User: The target is an ANTAR domain-containing protein from Candidatus Scatomorpha, possibly just one domain of it, and the binder is a 124-residue nanobody.

Target sequence: MLVEEIRLVNRAKLILIKMRGMSEGEAHRFIVRSAMDRCVRKRAVAQEIIDYHEKYEEKRGSTRNAEGNSHRP

Starting nanobody: QVQLQESGGGLVQTGGSLRLSCKASGRTRGISSVAWSRQAPGKQREFVASINNLFGDPYYSGSVKGRFTVSRDNAKETVYLQMNDLKPEDSAVYYCAATVLVGDSYRVGTDEYWGRGTQVTVSS

Predicted structure:
Amino acid sequence: MLVEEIRLVNRAKLILIKMRGMSEGEAHRFIVRSAMDRCVRKRAVAQEIIDYHEKYEEKRGSTRNAEGNSHRP
Amino acid sequence: QVQLQESGGGLVQTGGSLRLSCKASGRTRGISSVAWSRQAPGKQREFVASINNLFGDPYYSGSVKGRFTVSRDNAKETVYLQMNDLKPEDSAVYYCAATVLVGDSYRVGTDEYWGRGTQVTVSS
């Protein structure tokens, strides 16, 4: 349980650093503030970031297609 | 837990514009994204546009890209769909739907909430 949460949060931080240009501190604060503002756990925000990255940013980063698309939300 | 209310539909001529609103109420802080879909008579519901709450990134179907713009006003808890250069094939009932984060101690997940829809009719 705790190990999985740490893994999710760390992966979400790496995504934010790599894809959005955040420092580690900025990525940490983003996840914490988002969780607090939305009254959800940090692991929920981390999973949201991971899911967003898998659905949109990988394809955006690789293709730059600009077609917009009907990726499942 | 989340209630959505669409407004702004109506009758408009080809080439005209409409702006739809999707106002969210209830436990809106957990909203992860809002999407617009539409359904014309005899057809399946199809994706139109969406906007995520994390970064505000919009996404569009190919058929509306360049003509429609989705945006969000956090202070009003409202997502808009600006529809320009409307065509008869855009006629449909337009629905907004919210994906809402649900976190528990073991698993995270999402719930989905739908509005009742607003009719858009584009005349030739």

What does the site look like?

Expert: It is mostly helical, with a loop at target residues 39 to 41. Nothing here has been tested experimentally: the structures and all changes in binding are a model's predictions. Numbering is sequential along each chain and follows no antibody scheme.

In CDR2, the nanobody's L54 and F55 cover a largely hydrophobic patch formed by the target's L16, F30, I49 and Y52, while its D57 makes a salt bridge with target R20. In CDR1, the backbones of R29 and I31 hydrogen-bond to target R38, and S32 bonds to target E48. CDR3 rests against the target's M1, V40, R43, A44, Q47 and E48.

User: The first round tries N53R in the nanobody's CDR2. What happens?

Expert: Predicted affinity increases sharply, making this the current lead. The asparagine has no stable contact, whereas the arginine's backbone hydrogen-bonds to target Y52. Its positive charge lies near target R38, normally a drawback, so the gain may come from how the loop sits.

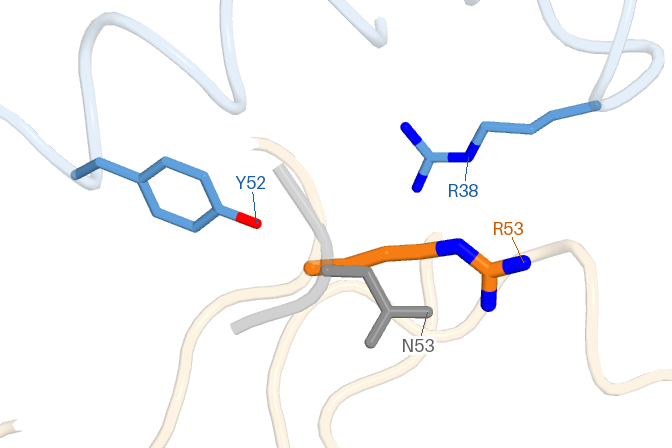
N53R with target R38 and Y52; in close-ups, the old side chain is gray, the new one orange and target residues blue. These views use one predicted model apiece and draw its polar contacts as dashes; a bond that most other predictions lack is treated as absent in the text.

User: What about S50Y, also in CDR2?

Expert: It scores far below the current lead and is dropped. The serine makes no lasting contact, and with tyrosine the complex cannot be placed reliably. The larger ring may be hard to accommodate in this version of the nanobody.

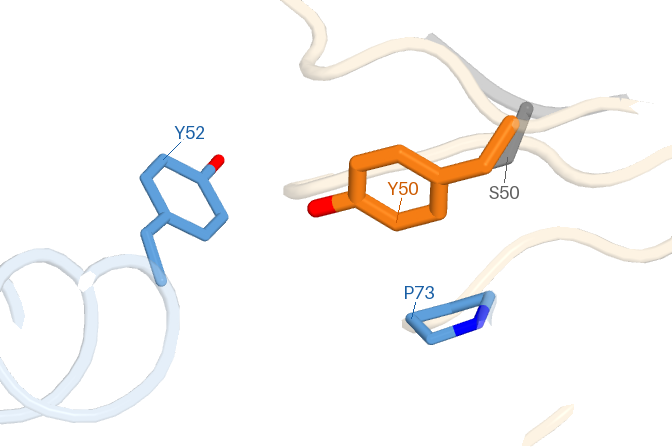
S50Y superimposed on the earlier design's pose, with target Y52 and P73.

User: And S32M/S50Y/L54T/Y59E together?

Expert: The modelled interface deteriorates badly, leaving no dependable pose. The set replaces the serine that bonds to target E48 and Y52, the leucine on the hydrophobic patch and the tyrosine against target K59. It also includes S50Y, already harmful alone, so the other substitutions cannot be judged separately.

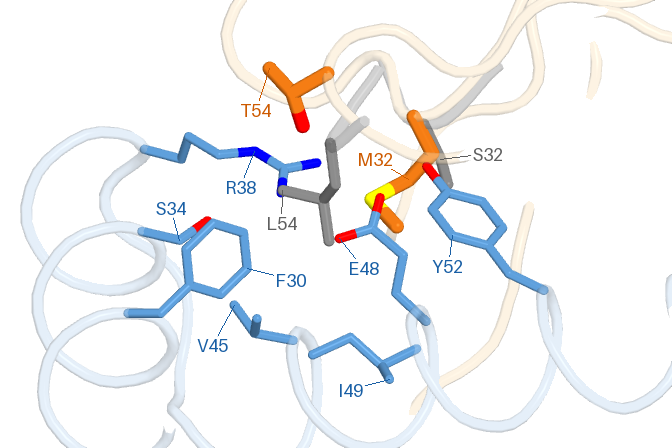
L54T and S32M overlaid on the earlier pose, with target F30, R38, E48, I49 and Y52 among the residues drawn.

User: How does S32K in CDR1 fare?

Expert: The calculation strongly disfavors it. Lysine might seem a natural partner for target E48, but it only rests against that residue, loses serine's hydrogen bonds and comes near the like-charged target R72. The nanobody shifts, and its R29 loses the bond to target R38. A small polar side chain seems to fit better.

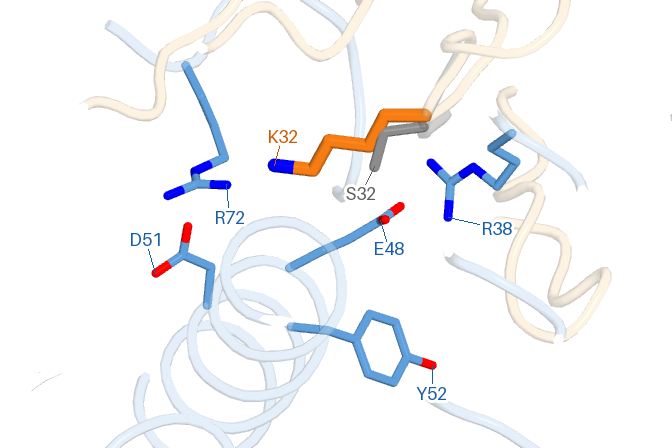
S32K with target R38, E48, D51, Y52 and R72.

User: What does R29S do in the same loop?

Expert: It is predicted to impair binding severely, and the pose becomes uncertain. The arginine's hydrogen bond to target R38 uses its backbone, which serine also has, so that contact alone does not explain the loss.

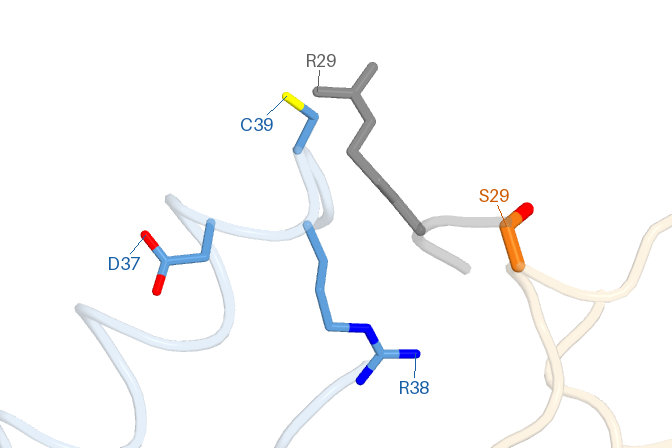
R29S beside target D37, R38 and C39.

User: And R29G?

Expert: Predicted affinity again decreases steeply, with no trustworthy pose. Since serine and glycine both do poorly, arginine's long side chain may help hold CDR1 where its backbone can reach target R38.

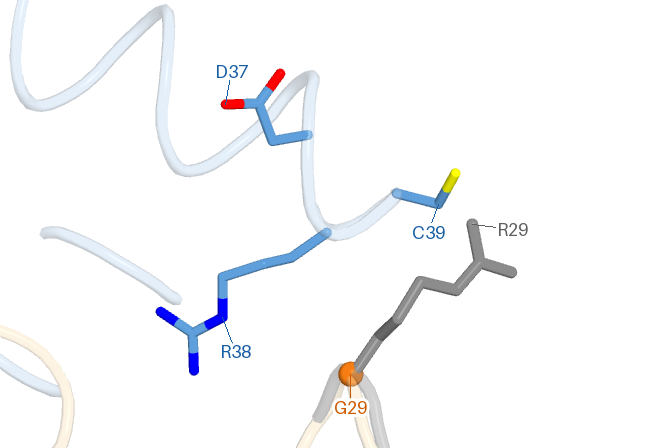
R29G placed on the earlier pose, with target D37, R38 and C39.

User: What comes of L54I in CDR2?

Expert: This variant scores far below the current lead. Leucine nestles among the target's F30, E48, I49 and Y52, while isoleucine yields no reliable arrangement. The two are equal in size and similarly hydrophobic, but isoleucine branches nearer the backbone, which suggests that shape matters here.

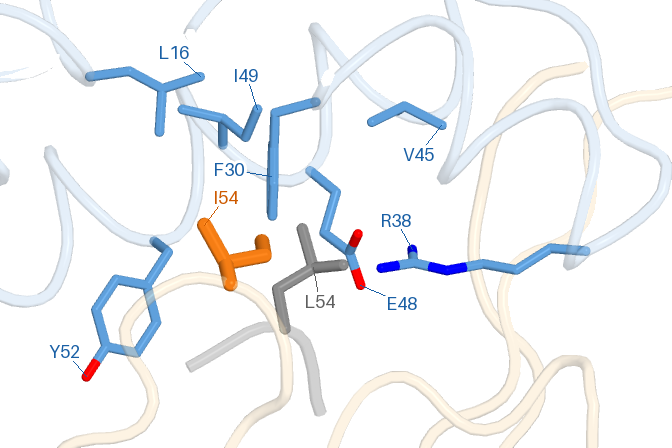
L54I with surrounding target residues, including F30, E48, I49 and Y52.

User: The next round combines I31S/S50V/R53Y/F55Y. What is the result?

Expert: The set is heavily disfavored by the calculation. The nanobody's Y55 keeps phenylalanine's partners, and its V50 reaches target Y52 and Y56. However, the pose moves, positions 31 and 53 lose their contacts, and neither R29 nor S31 bonds to target R38. Weaker CDR1 anchoring is a plausible cause, though no single substitution can be blamed.

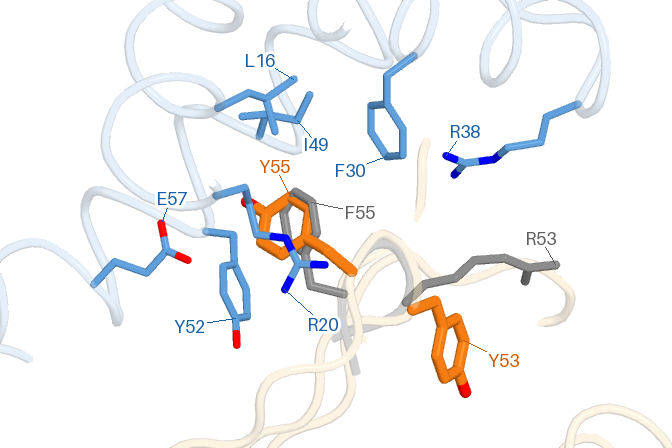
F55Y and R53Y with target residues including L16, R20, F30, R38 and Y52.

User: What about Y59V in CDR2?

Expert: The modelled interface deteriorates greatly. The nanobody's tyrosine lies against target K59, and with valine no clear pose emerges. A short, branched side chain probably cannot replace the ring's reach and broad surface.

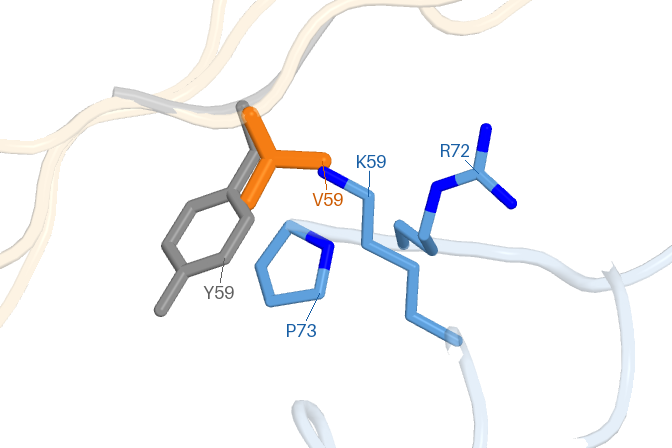
Y59V superimposed on the earlier pose, with target K59, R72 and P73.

User: Over in CDR3, what does S105E do?

Expert: Predicted affinity is essentially unchanged, so the current lead still carries only N53R. Serine just grazes target R41. Glutamate bonds to target R43 through its backbone, but its charge finds no salt bridge, and the nanobody's Y59 loses contact with target K59.

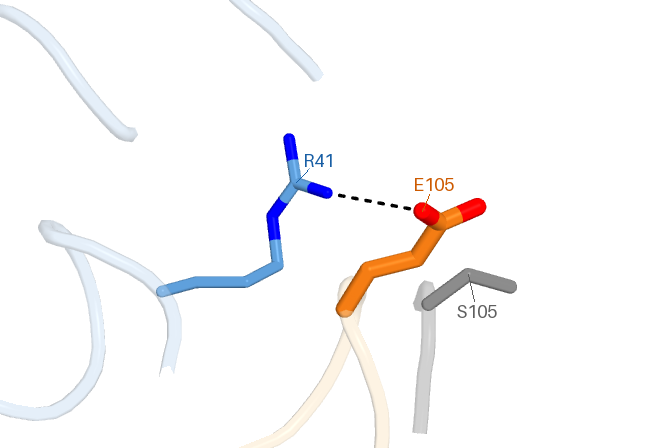
S105E beside target R41.

User: And G30R/S50Y/G103E/Y106D?

Expert: This combination is predicted to improve binding and becomes the current lead. Where the nanobody's G30 only brushes target R38, its R30 hydrogen-bonds to the backbone of target C39 and leans on V40. The other three positions start without stable contacts. Now E103 lies against the target's V40, R41 and A44 and bonds to the R41 backbone, D106 touches target M1 and bonds through its own backbone to target R43, and Y50 meets target K55.

Acidic residues plausibly suit this arginine-rich stretch of the target, but the credit belongs to the whole set. S50Y is harmful alone, so its effect evidently depends on context.

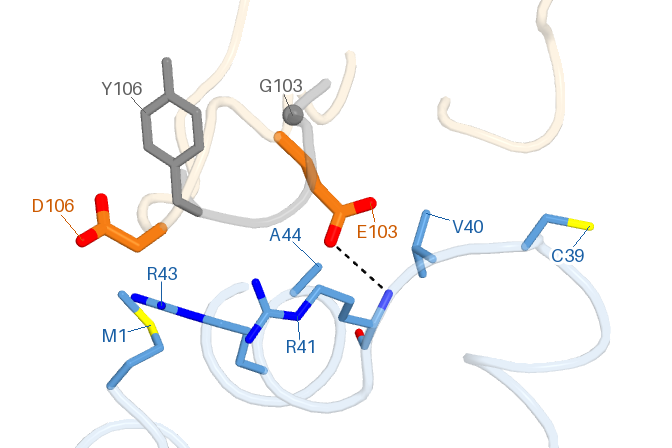
G103E and Y106D with target M1, C39, V40, R41, R43 and A44.

User: How does L54M do on that background?

Expert: It scores well below the current lead, a large drop. Methionine still touches the target's F30, E48 and I49 but lacks leucine's contact with Y52, and the nanobody's S32 and R53 lose their bonds to that tyrosine. As with isoleucine, hydrophobicity alone seems insufficient.

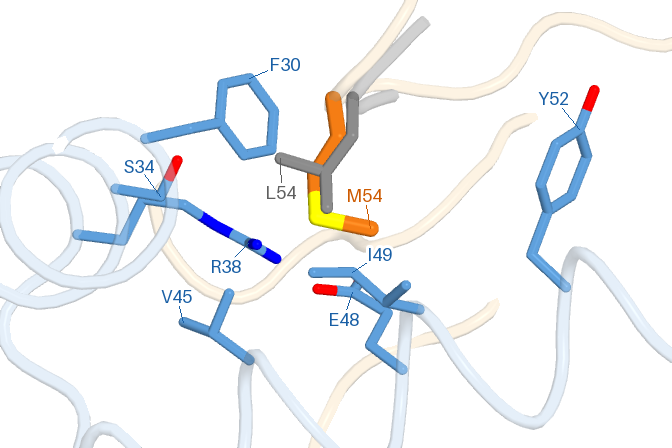
L54M with nearby target residues, including F30, E48, I49 and Y52.

User: What about R30S/Y50S/R53N/D106Y?

Expert: Predicted affinity decreases markedly, and the nanobody shifts. Its S30 lacks arginine's bond to target C39, its N53 only skims target R38, and its Y106 barely reaches target R43. Its S50 trades target K55 for a hydrogen bond to H71. Several contacts weaken together, so their shares of the loss are unknown.

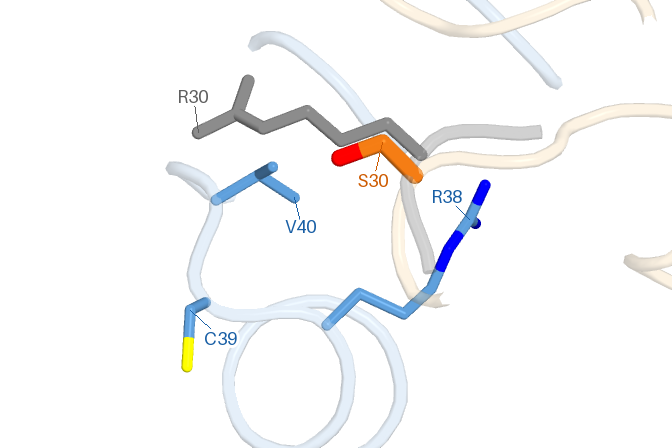
R30S with target R38, C39 and V40.

User: And R29V/I31Y/N52S/D57M?

Expert: The calculation disfavors this by a wide margin and settles on no pose. In the current lead, the nanobody's R29 bonds to the backbone of target D37 and rests on R38, I31 also bonds to R38, and N52 touches target Y52. Methionine cannot reproduce the salt bridge from nanobody D57 to target R20. Any of these changes could contribute.

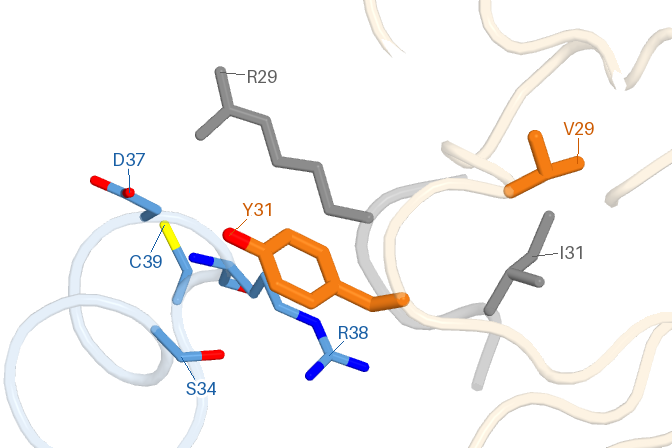
R29V and I31Y overlaid on the earlier pose, with target S34, D37, R38 and C39.

User: What happens with Y50F in CDR2?

Expert: It is predicted to impair binding, though less drastically. Tyrosine rests against target K55, while phenylalanine holds no steady contact. Only the hydroxyl differs, so it may help seat the ring, even without an evident hydrogen bond to the target.

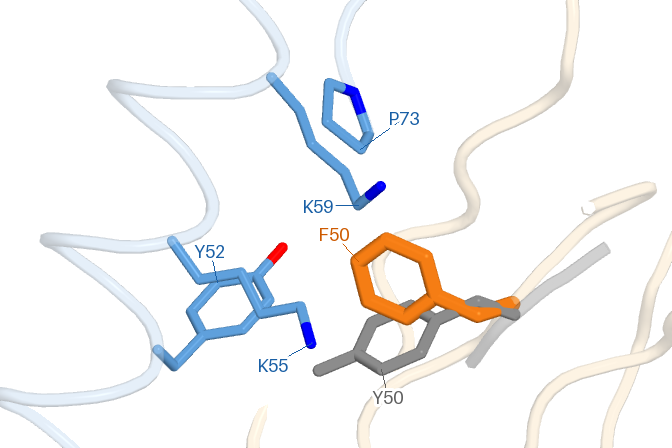
Y50F with target Y52, K55, K59 and P73.

User: And L54F?

Expert: The modelled interface deteriorates severely, and no credible pose remains. The ring may be too bulky for leucine's place among the target's F30, E48, I49 and Y52. Given the isoleucine and methionine results, this spot appears to need leucine's particular shape.

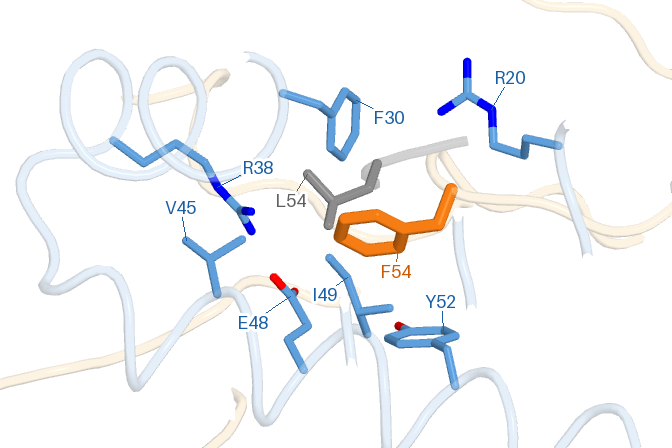
L54F with neighboring target residues, including F30, E48, I49 and Y52.

User: How does R30G/N52L/R53N/E103G fare?

Expert: It scores far below the current lead, with an unresolved pose. The glycines remove the side chains that grip the target's 39 to 41 loop, R53N undoes an earlier gain, and N52L alters a contact with target Y52. The flexibility of glycine may add to the cost, but these effects cannot be separated.

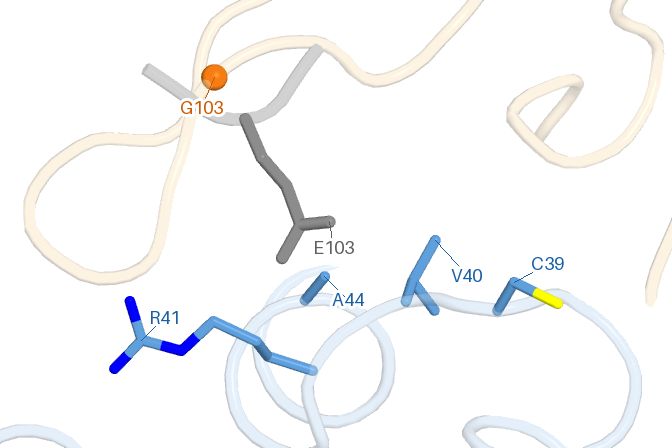
E103G placed on the earlier pose, with target C39, V40, R41 and A44.

User: What does P58T in CDR2 do?

Expert: Predicted affinity increases, and this becomes the current lead. Neither proline nor threonine has a stable target contact, so the effect is probably indirect, perhaps from freeing the backbone. The pose shifts: the nanobody's Y50 now lies against target Y52 and Y56, and its D57 hydrogen-bonds to Y52. Its S32 and R53 lose their bonds to target Y52, so those bonds appear dispensable and may not explain the earlier losses.

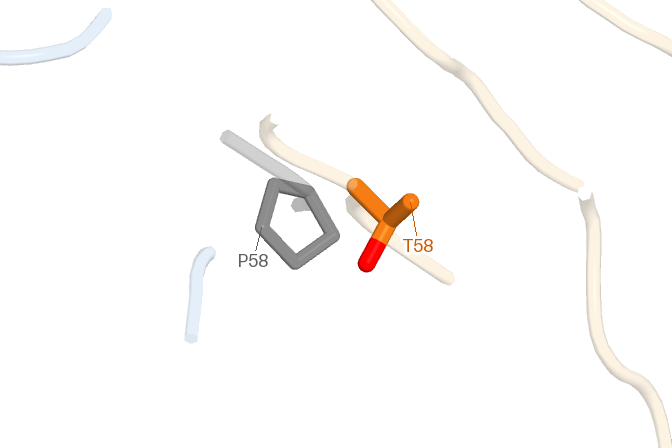
P58T, with no target residue close enough to be drawn.

User: Which design comes out best overall?

Expert: This one, carrying G30R/S50Y/N53R/P58T/G103E/Y106D. It scores far above the starting nanobody, and its interface is predicted with confidence.

Final nanobody: QVQLQESGGGLVQTGGSLRLSCKASGRTRRISSVAWSRQAPGKQREFVAYINRLFGDTYYSGSVKGRFTVSRDNAKETVYLQMNDLKPEDSAVYYCAATVLVEDSDRVGTDEYWGRGTQVTVSS

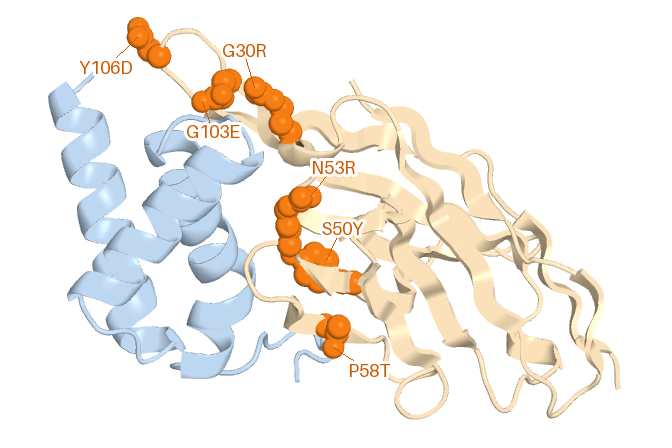
The whole final complex, with the target pale blue, the nanobody pale orange and side chains that differ from the start as orange spheres.

User: So what does this target want from a binder?

Expert: The predictions favor a close fit on the hydrophobic patch, surrounded by polar anchors. In CDR2, that means leucine at 54 against the target's F30, E48 and I49, with tyrosines at 50 and 59 against target Y52 and Y56. Arginine at 53 and threonine at 58 are each favored over the starting residue. The nanobody's F55 covers the patch and its D57 pairs with target R20, though neither is varied alone.

In CDR1, they favor arginine at 29 beside target D37 and R38, and a small hydrogen-bonding serine at 32 facing target E48. The nanobody's R30, E103 and D106 are favored as a group with Y50. They engage the target from C39 to A44, where E103 forms a salt bridge with target R41 in the final model.

The predictions argue against reshaping the nanobody's L54, shortening R29 or Y59, putting lysine at 32, or removing the hydroxyl of Y50. Tyrosine at 50 is itself disfavored without its accompanying substitutions, and an acidic residue at 105 brings no predicted gain.